Nanobody designs against a Rhodobacterales NUDIX domain-containing protein

Target sequence: MIYKACPVALHPDGAPRRVPVFEHPLAGLQLVKGTVRAGEDPTRAAARELFEESGLETRAAIPLGQSDGIVAGERWHFALCRIAPPVRERWQHHCADDGGHLFKFHWIALDEPSDLPAPFDAALAQMRALL

Starting nanobody, numbered sequentially along the chain: EVQLVESGGGLVQAGGSLRLSCVASGIAFSRLVMAWYRQPPGNERDWVATITVRNKNYADSVKGRFTVSRDNAKNTLYLQMNSLEPEDTATYYCWDFHYDIWGQGTLVTVSS

The two are predicted to dock like this:
Amino acid sequence: MIYKACPVALHPDGAPRRVPVFEHPLAGLQLVKGTVRAGEDPTRAAARELFEESGLETRAAIPLGQSDGIVAGERWHFALCRIAPPVRERWQHHCADDGGHLFKFHWIALDEPSDLPAPFDAALAQMRALL
Amino acid sequence: EVQLVESGGGLVQAGGSLRLSCVASGIAFSRLVMAWYRQPPGNERDWVATITVRNKNYADSVKGRFTVSRDNAKNTLYLQMNSLEPEDTATYYCWDFHYDIWGQGTLVTVSS
Repeated sequence: MIYKACPVALHPDGAPRRVPVFEHPLAGLQLVKGTVRAGEDPTRAAARELFEESGLETRAAIPLGQSDGIVAGERWHFALCRIAPPVRERWQHHCADDGGHLFKFHWIALDEPSDLPAPFDAALAQMRALL
Repeated sequence: EVQLVESGGGLVQAGGSLRLSCVASGIAFSRLVMAWYRQPPGNERDWVATITVRNKNYADSVKGRFTVSRDNAKNTLYLQMNSLEPEDTATYYCWDFHYDIWGQGTLVTVSS
């Protein structure tokens, strides 16, 4: 069983509810997620991955729930991450993983259809179900 | 102004039950993401339970024994604690995610 952390970072403006997505230069549109390290608290892992991939700093994080239905053989822990205003509507972040990539971030409406491919479309649906 | 006030703590024997309340004022309660935390004596504050509009989630140590709920008409969050153990001794806090506010806490002591 591989353990993944998926931060649910809500835009502080509140309505509509929005979460960050990024354009990976090689893999396309994604949600932030990452592997929970051995011995690491999954909620802290979610906040860590959010910072590493997006630069967003988490003021508070709480566990929302888990799902085994996103990717076969993986358990995804979802954590709600409070982001304090002001936040940028679009930004770029250099992520050092895989030799370094420039991720282009923007916000999407949580409750509306998205262009996210599998498995991120299922992850977004799980975010809706947990909130 | 937004305030949270916990109550219902006290002394209880192991195996017993308590129901904690957290009354919210100054906010529209029904759409909040709220949580219970506890701080054992001399220790860090630990997450206990989360309640959202659609879901409830619990720490493994309390799963099956504790139930979080809310009464939107009374602006009150509850924590029903059953089968209490001495390790549940702590000050219990409610917390609101949106406003990032804490109550003052209510002490629960579980005697053996």

All structures and effects on binding were computed, and none was tested experimentally.

1. The first design carried F97Q in CDR3, and predicted binding worsened sharply. In the starting nanobody, F97 lay against L80, C81 and R82 on a target strand. With glutamine there, no reliable bound arrangement was found. A flexible, polar side chain was probably a poor substitute for a broad ring covering this partly hydrophobic surface.

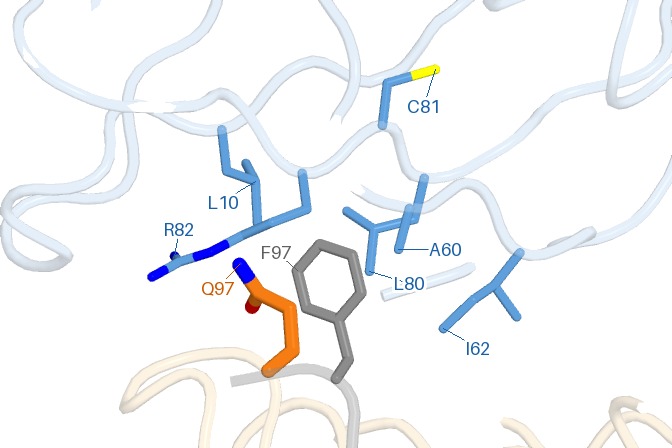
F97Q near target L80, C81 and R82, with the old side chain in gray, the new one in orange and target residues in blue. Throughout, dashed lines are the polar contacts of just the one model drawn; the description keeps to bonds found in a majority of the models.

2. All told, the H98Y variant was predicted to bind the target more strongly than the starting nanobody. The histidine, also in CDR3, had only grazed target R82. Tyrosine packed against target L10, and its backbone formed a hydrogen bond to R82. The larger ring may have offered the leucine more nonpolar surface while helping to seat the loop. This design became the parent sequence.

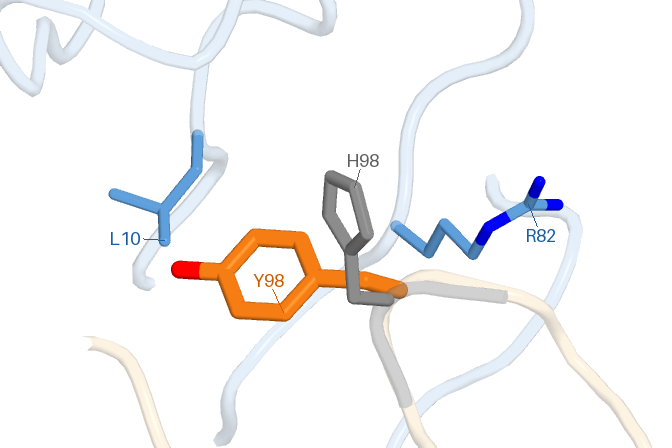
H98Y with target L10 and R82.

3. For V53P in CDR2, predicted binding was essentially unchanged from the parent sequence. Valine and proline both made only glancing contact with target L131, so this side chain seemed to contribute little. Two hydrogen bonds disappeared elsewhere, one between the backbones of binder R54 and target L131 and one from the backbone of binder F97 to target R82, without an evident net cost. The mutation was not kept.

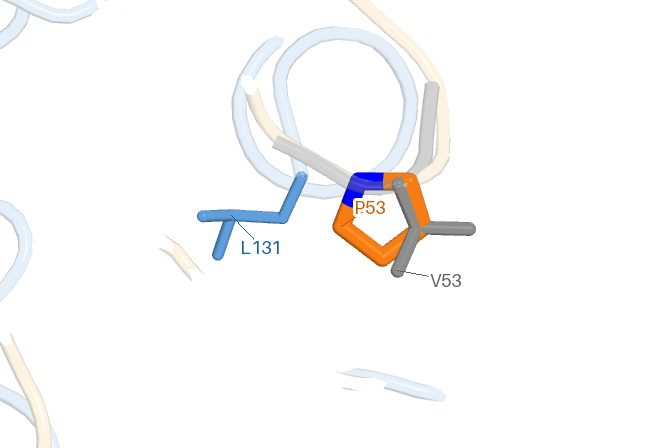
V53P beside target L131.

4. With M34A in CDR1, predicted binding came out weaker than for the parent sequence. Neither methionine nor alanine touched the target consistently, so the contacts did not explain the loss. This position usually points into a nanobody's core, and shortening it may have removed support for the binding loops. M34 was retained.

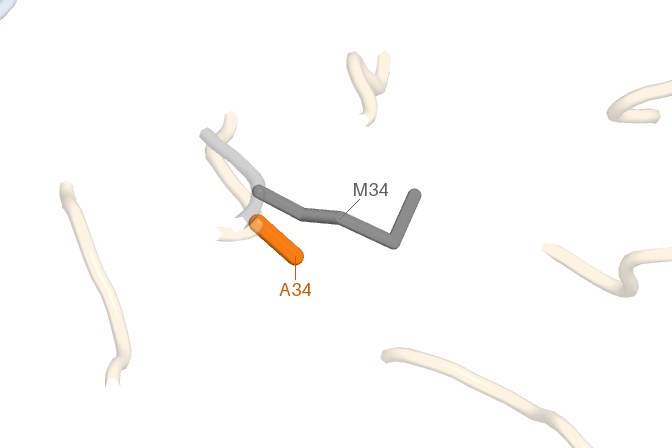
M34A, with no target residue close enough to be drawn.

5. Relative to the parent sequence, F29G in CDR1 together with F97Y in CDR3 seemed, in the model, to strongly disfavor complex formation. Position 29 had no lasting target contact before or after. Y97 kept the packing on target L80 and R82 and the backbone hydrogen bond to R82, while exchanging C81 for L10. Binder D100 also gained a salt bridge to target R59. These shifts gave no obvious reason for so large a drop. Replacing a bulky phenylalanine with glycine could have loosened CDR1, but the two mutations' effects could not be separated, and the pair was dropped.

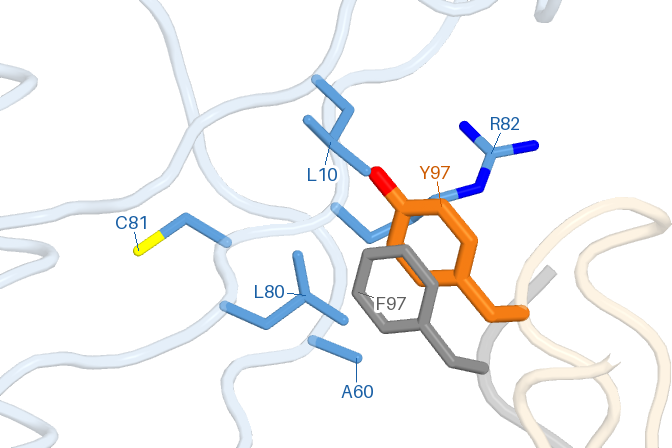
F97Y with target L10, L80, C81 and R82.

6. The next design carried F97L, and predicted binding worsened greatly against the parent sequence. Phenylalanine had packed along target L80, C81 and R82 and hydrogen-bonded to R82 through its backbone, whereas the leucine variant could not be placed on the target with confidence. Since leucine is also nonpolar, the result suggested that the ring's size and flat shape mattered as well as its hydrophobicity. The parent sequence stayed as it was.

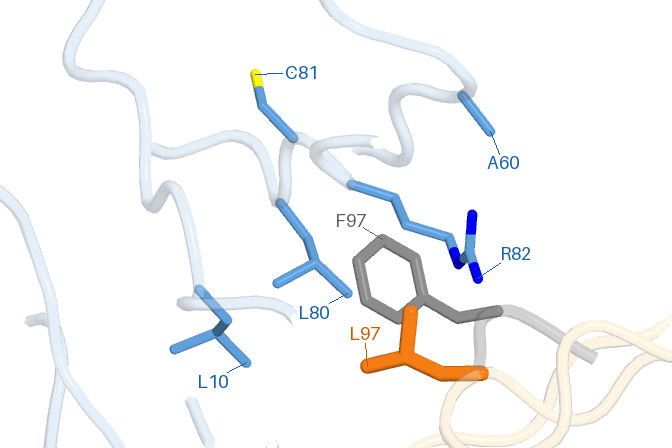
F97L near target L80, C81 and R82.

7. Overall, the T50Y variant was predicted to bind far more weakly than the parent sequence. T50, in CDR2, had formed a hydrogen bond to the backbone of target P63, and the tyrosine variant gave no dependable model of the complex. A small threonine can sit close against a target strand, where a tyrosine ring probably had too little room. T50 was kept.

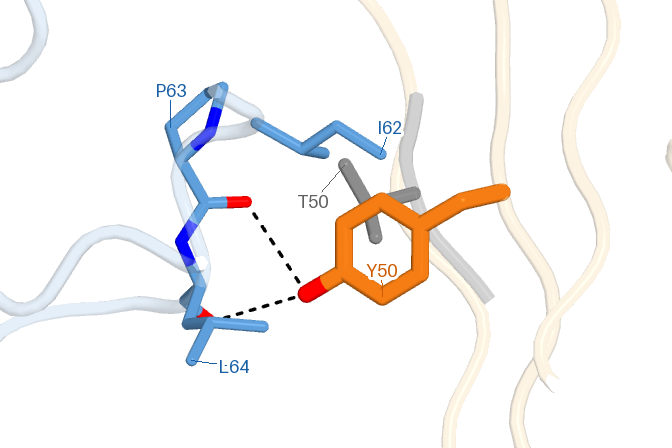
T50Y against target I62, P63 and L64.

8. For T52S in CDR2, predicted binding deteriorated steeply relative to the parent sequence. Serine preserved the hydrogen bond to the backbone of target L130 but lost threonine's packing on L131. Nearby, a hydrogen bond to the backbone of target L64 passed from binder N55 to N57. Serine lacks only a methyl group, which suggested that nonpolar contact with L131 was important and that the hydroxyl alone was insufficient. The mutation was discarded.

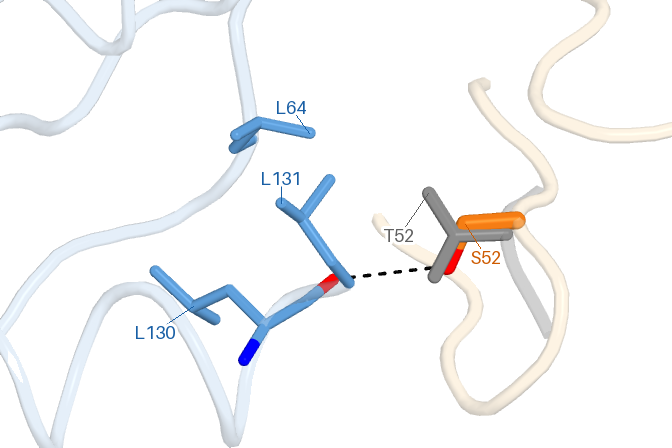
T52S with target L64, L130 and L131.

9. With F97D, predicted binding came out much weaker than for the parent sequence. In place of phenylalanine's contacts with target L80, C81 and R82, there was no credible bound model. Aspartate might in principle have paired with R82, but it is short and costly to bury beside a leucine. Like glutamine and leucine, it also lacked the ring this site appeared to favor. It was not carried forward.

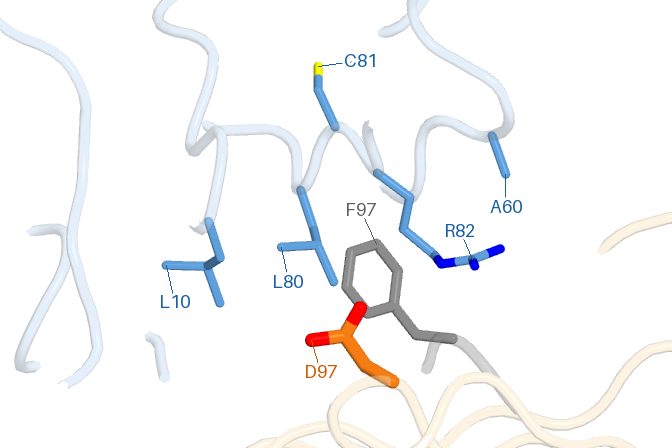
F97D near target L80, C81 and R82.

10. Relative to the parent sequence, N57V in CDR2 combined with F97Y was predicted to favor complex formation. Valine packed on target L64 as asparagine had, plausibly giving the leucine a better-matched nonpolar partner. Y97 again traded target C81 for L10 while keeping its packing on L80 and R82 and its backbone hydrogen bond to R82. Neither mutation was tried alone, so the gain belonged to the pair. Tyrosine could evidently be accommodated at 97, which made F29G the likelier source of the loss in design 5. Both mutations joined H98Y in the parent sequence.

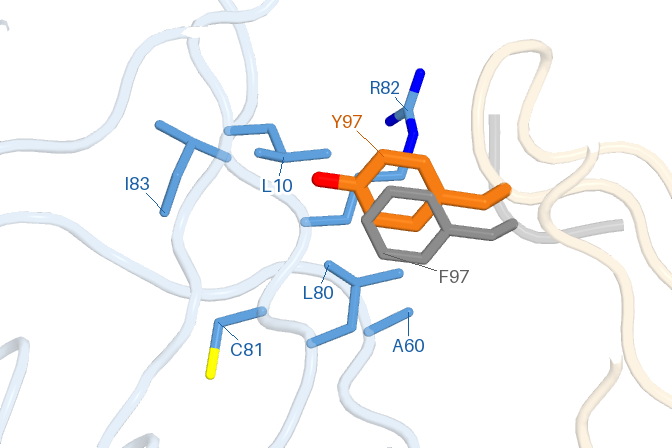
F97Y with target L10, L80, C81, R82 and I83.

11. M34A was tried again, on the updated parent sequence, and predicted binding worsened. Position 34 still made no consistent target contact with either side chain, but this time the hydrogen bond between the backbones of binder R54 and target L131 was lost. Design 3 had lost that bond without a net penalty, so weakened packing inside the nanobody remained the more plausible explanation. Methionine stayed.

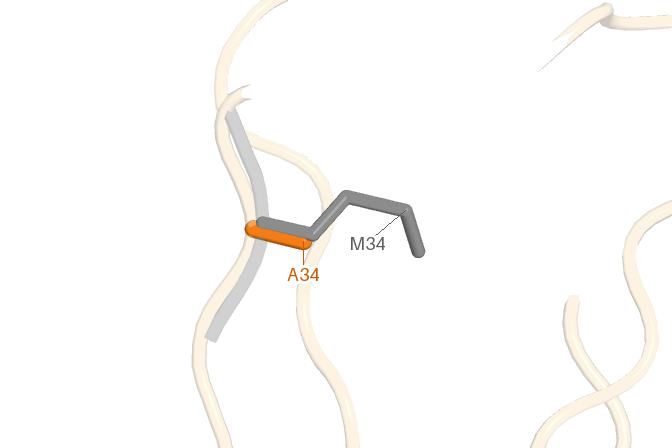
M34A, with no target residue near enough to appear.

12. On balance, the Y98G variant was predicted to bind more weakly than the parent sequence. By this stage, Y98's one steady contact was its backbone hydrogen bond to target R82, and glycine only brushed that residue. Glycine can make the same backbone bond, so its loss suggested that the tyrosine had helped hold CDR3 in a suitable shape. Y98 was retained.

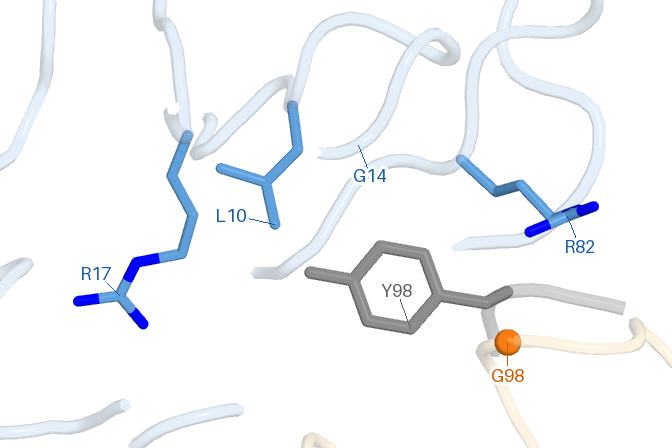
Y98G with target L10, G14, R17 and R82.

13. For V33I in CDR1, predicted binding improved over the parent sequence. Valine had packed on target L80, and isoleucine kept that contact while also reaching L131. One extra carbon probably filled space between the two leucines without giving up valine's branched, nonpolar character. V33I was added to the parent sequence.

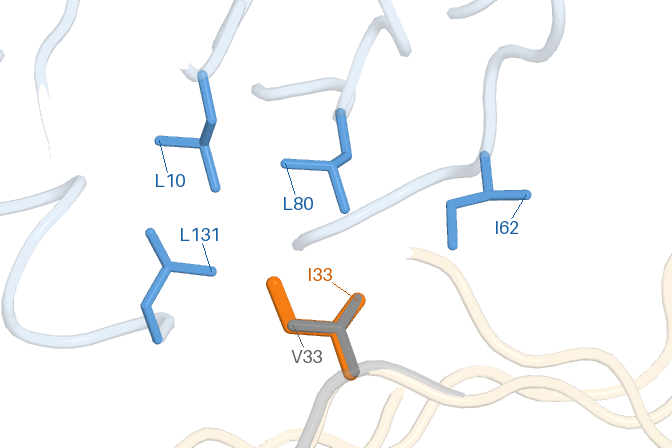
V33I with target L10, I62, L80 and L131.

14. With Y99G and D100T together in CDR3, predicted binding came out far weaker than for the parent sequence. D100 had packed against target R82 and formed a salt bridge with it, whereas the uncharged threonine hardly reached it. G99 gained a backbone hydrogen bond to R82, which Y99 had only skimmed, but binder Y98 lost its own. Binder Y97 gained packing on target C81 and a hydrogen bond to its backbone. The lost charge pair and a more flexible loop could each have outweighed the new contacts. Neither mutation was tested alone, and neither was kept.

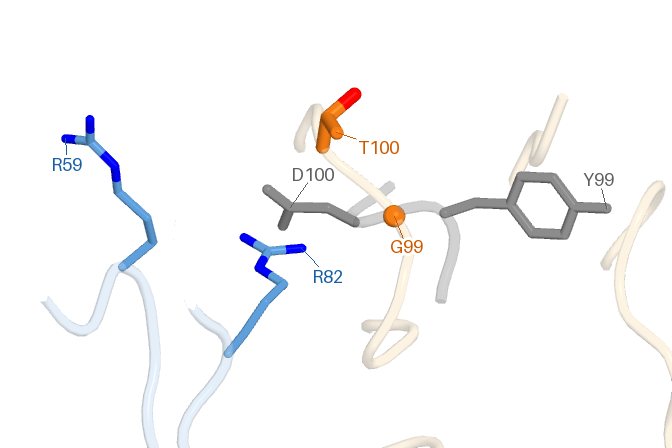
D100T and Y99G with target R59 and R82.

15. Relative to the parent sequence, R31Y in CDR1 with T52L in CDR2 seemed to leave predicted complex formation about the same. R31 had hydrogen-bonded to the backbone of target G14 and packed on R17 despite their like charges, while Y31 made no steady contact. L52 gave up the hydrogen bond to the backbone of target L130 but kept the packing on L131 that serine had lost, and added L64. Binder N55 gained hydrogen bonds to the backbones of target A129 and L130, and binder Y97 gained one to the backbone of L10. Meanwhile, binder I33 lost target L80, and binder T50 lost both its packing on I62 and its bond to P63. Gains and losses may have canceled, and the pair was not adopted.

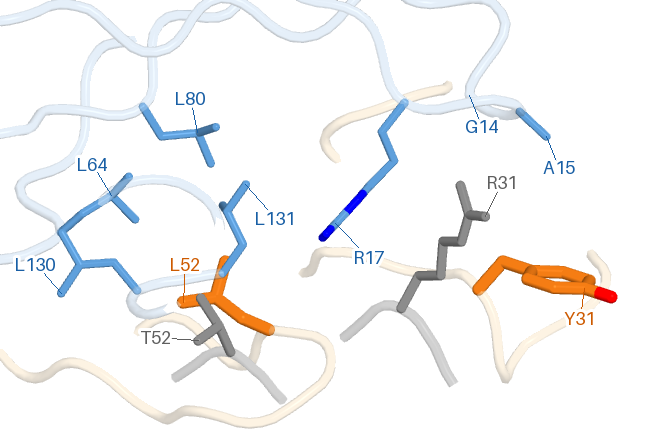
T52L and R31Y with target G14, R17, L64, L130 and L131.

The best overall was design 13, which carried V33I, N57V, F97Y and H98Y. It had a confidently modeled interface and was predicted to bind far better than the starting nanobody.

Final sequence: EVQLVESGGGLVQAGGSLRLSCVASGIAFSRLIMAWYRQPPGNERDWVATITVRNKVYADSVKGRFTVSRDNAKNTLYLQMNSLEPEDTATYYCWDYYYDIWGQGTLVTVSS

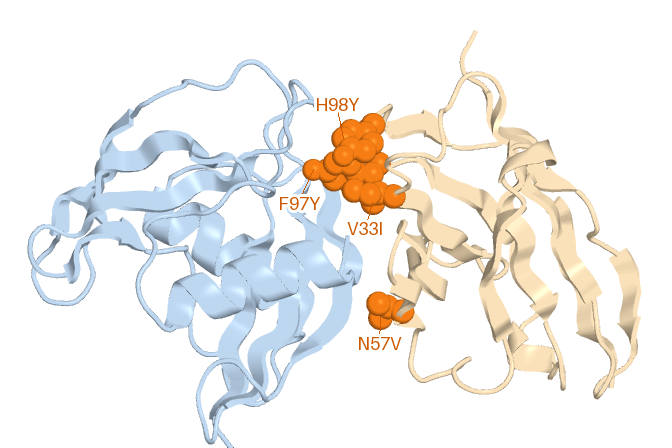
The whole final complex, with the target in pale blue, the binder in pale orange and side chains that differ from the start as orange spheres.

The predictions favored a binder that covered the target's hydrophobic strand residues and nearby leucines while engaging R82. In CDR3, that meant an aromatic ring at 97 against target L80 and R82, tyrosine at 98 with its backbone bonded to R82, and probably an acidic residue at 100 for the salt bridge. Isoleucine at binder 33 spanned target L80 and L131. In CDR2, the models favored a small side chain at 50 beside target P63 and enough nonpolar bulk at 52 to reach L131, with valine at 57 against L64 supported only in combination with Y97. Binder Y37, W47 and W95 packed on target A60, I62 and P63 between them, but were never varied.

The predictions argued against non-aromatic residues at binder position 97, a bulky ring at 50, serine at 52 and glycine at 98. They also favored keeping M34 and, less certainly, F29, which seemed to support the binder's loops without steadily touching the target.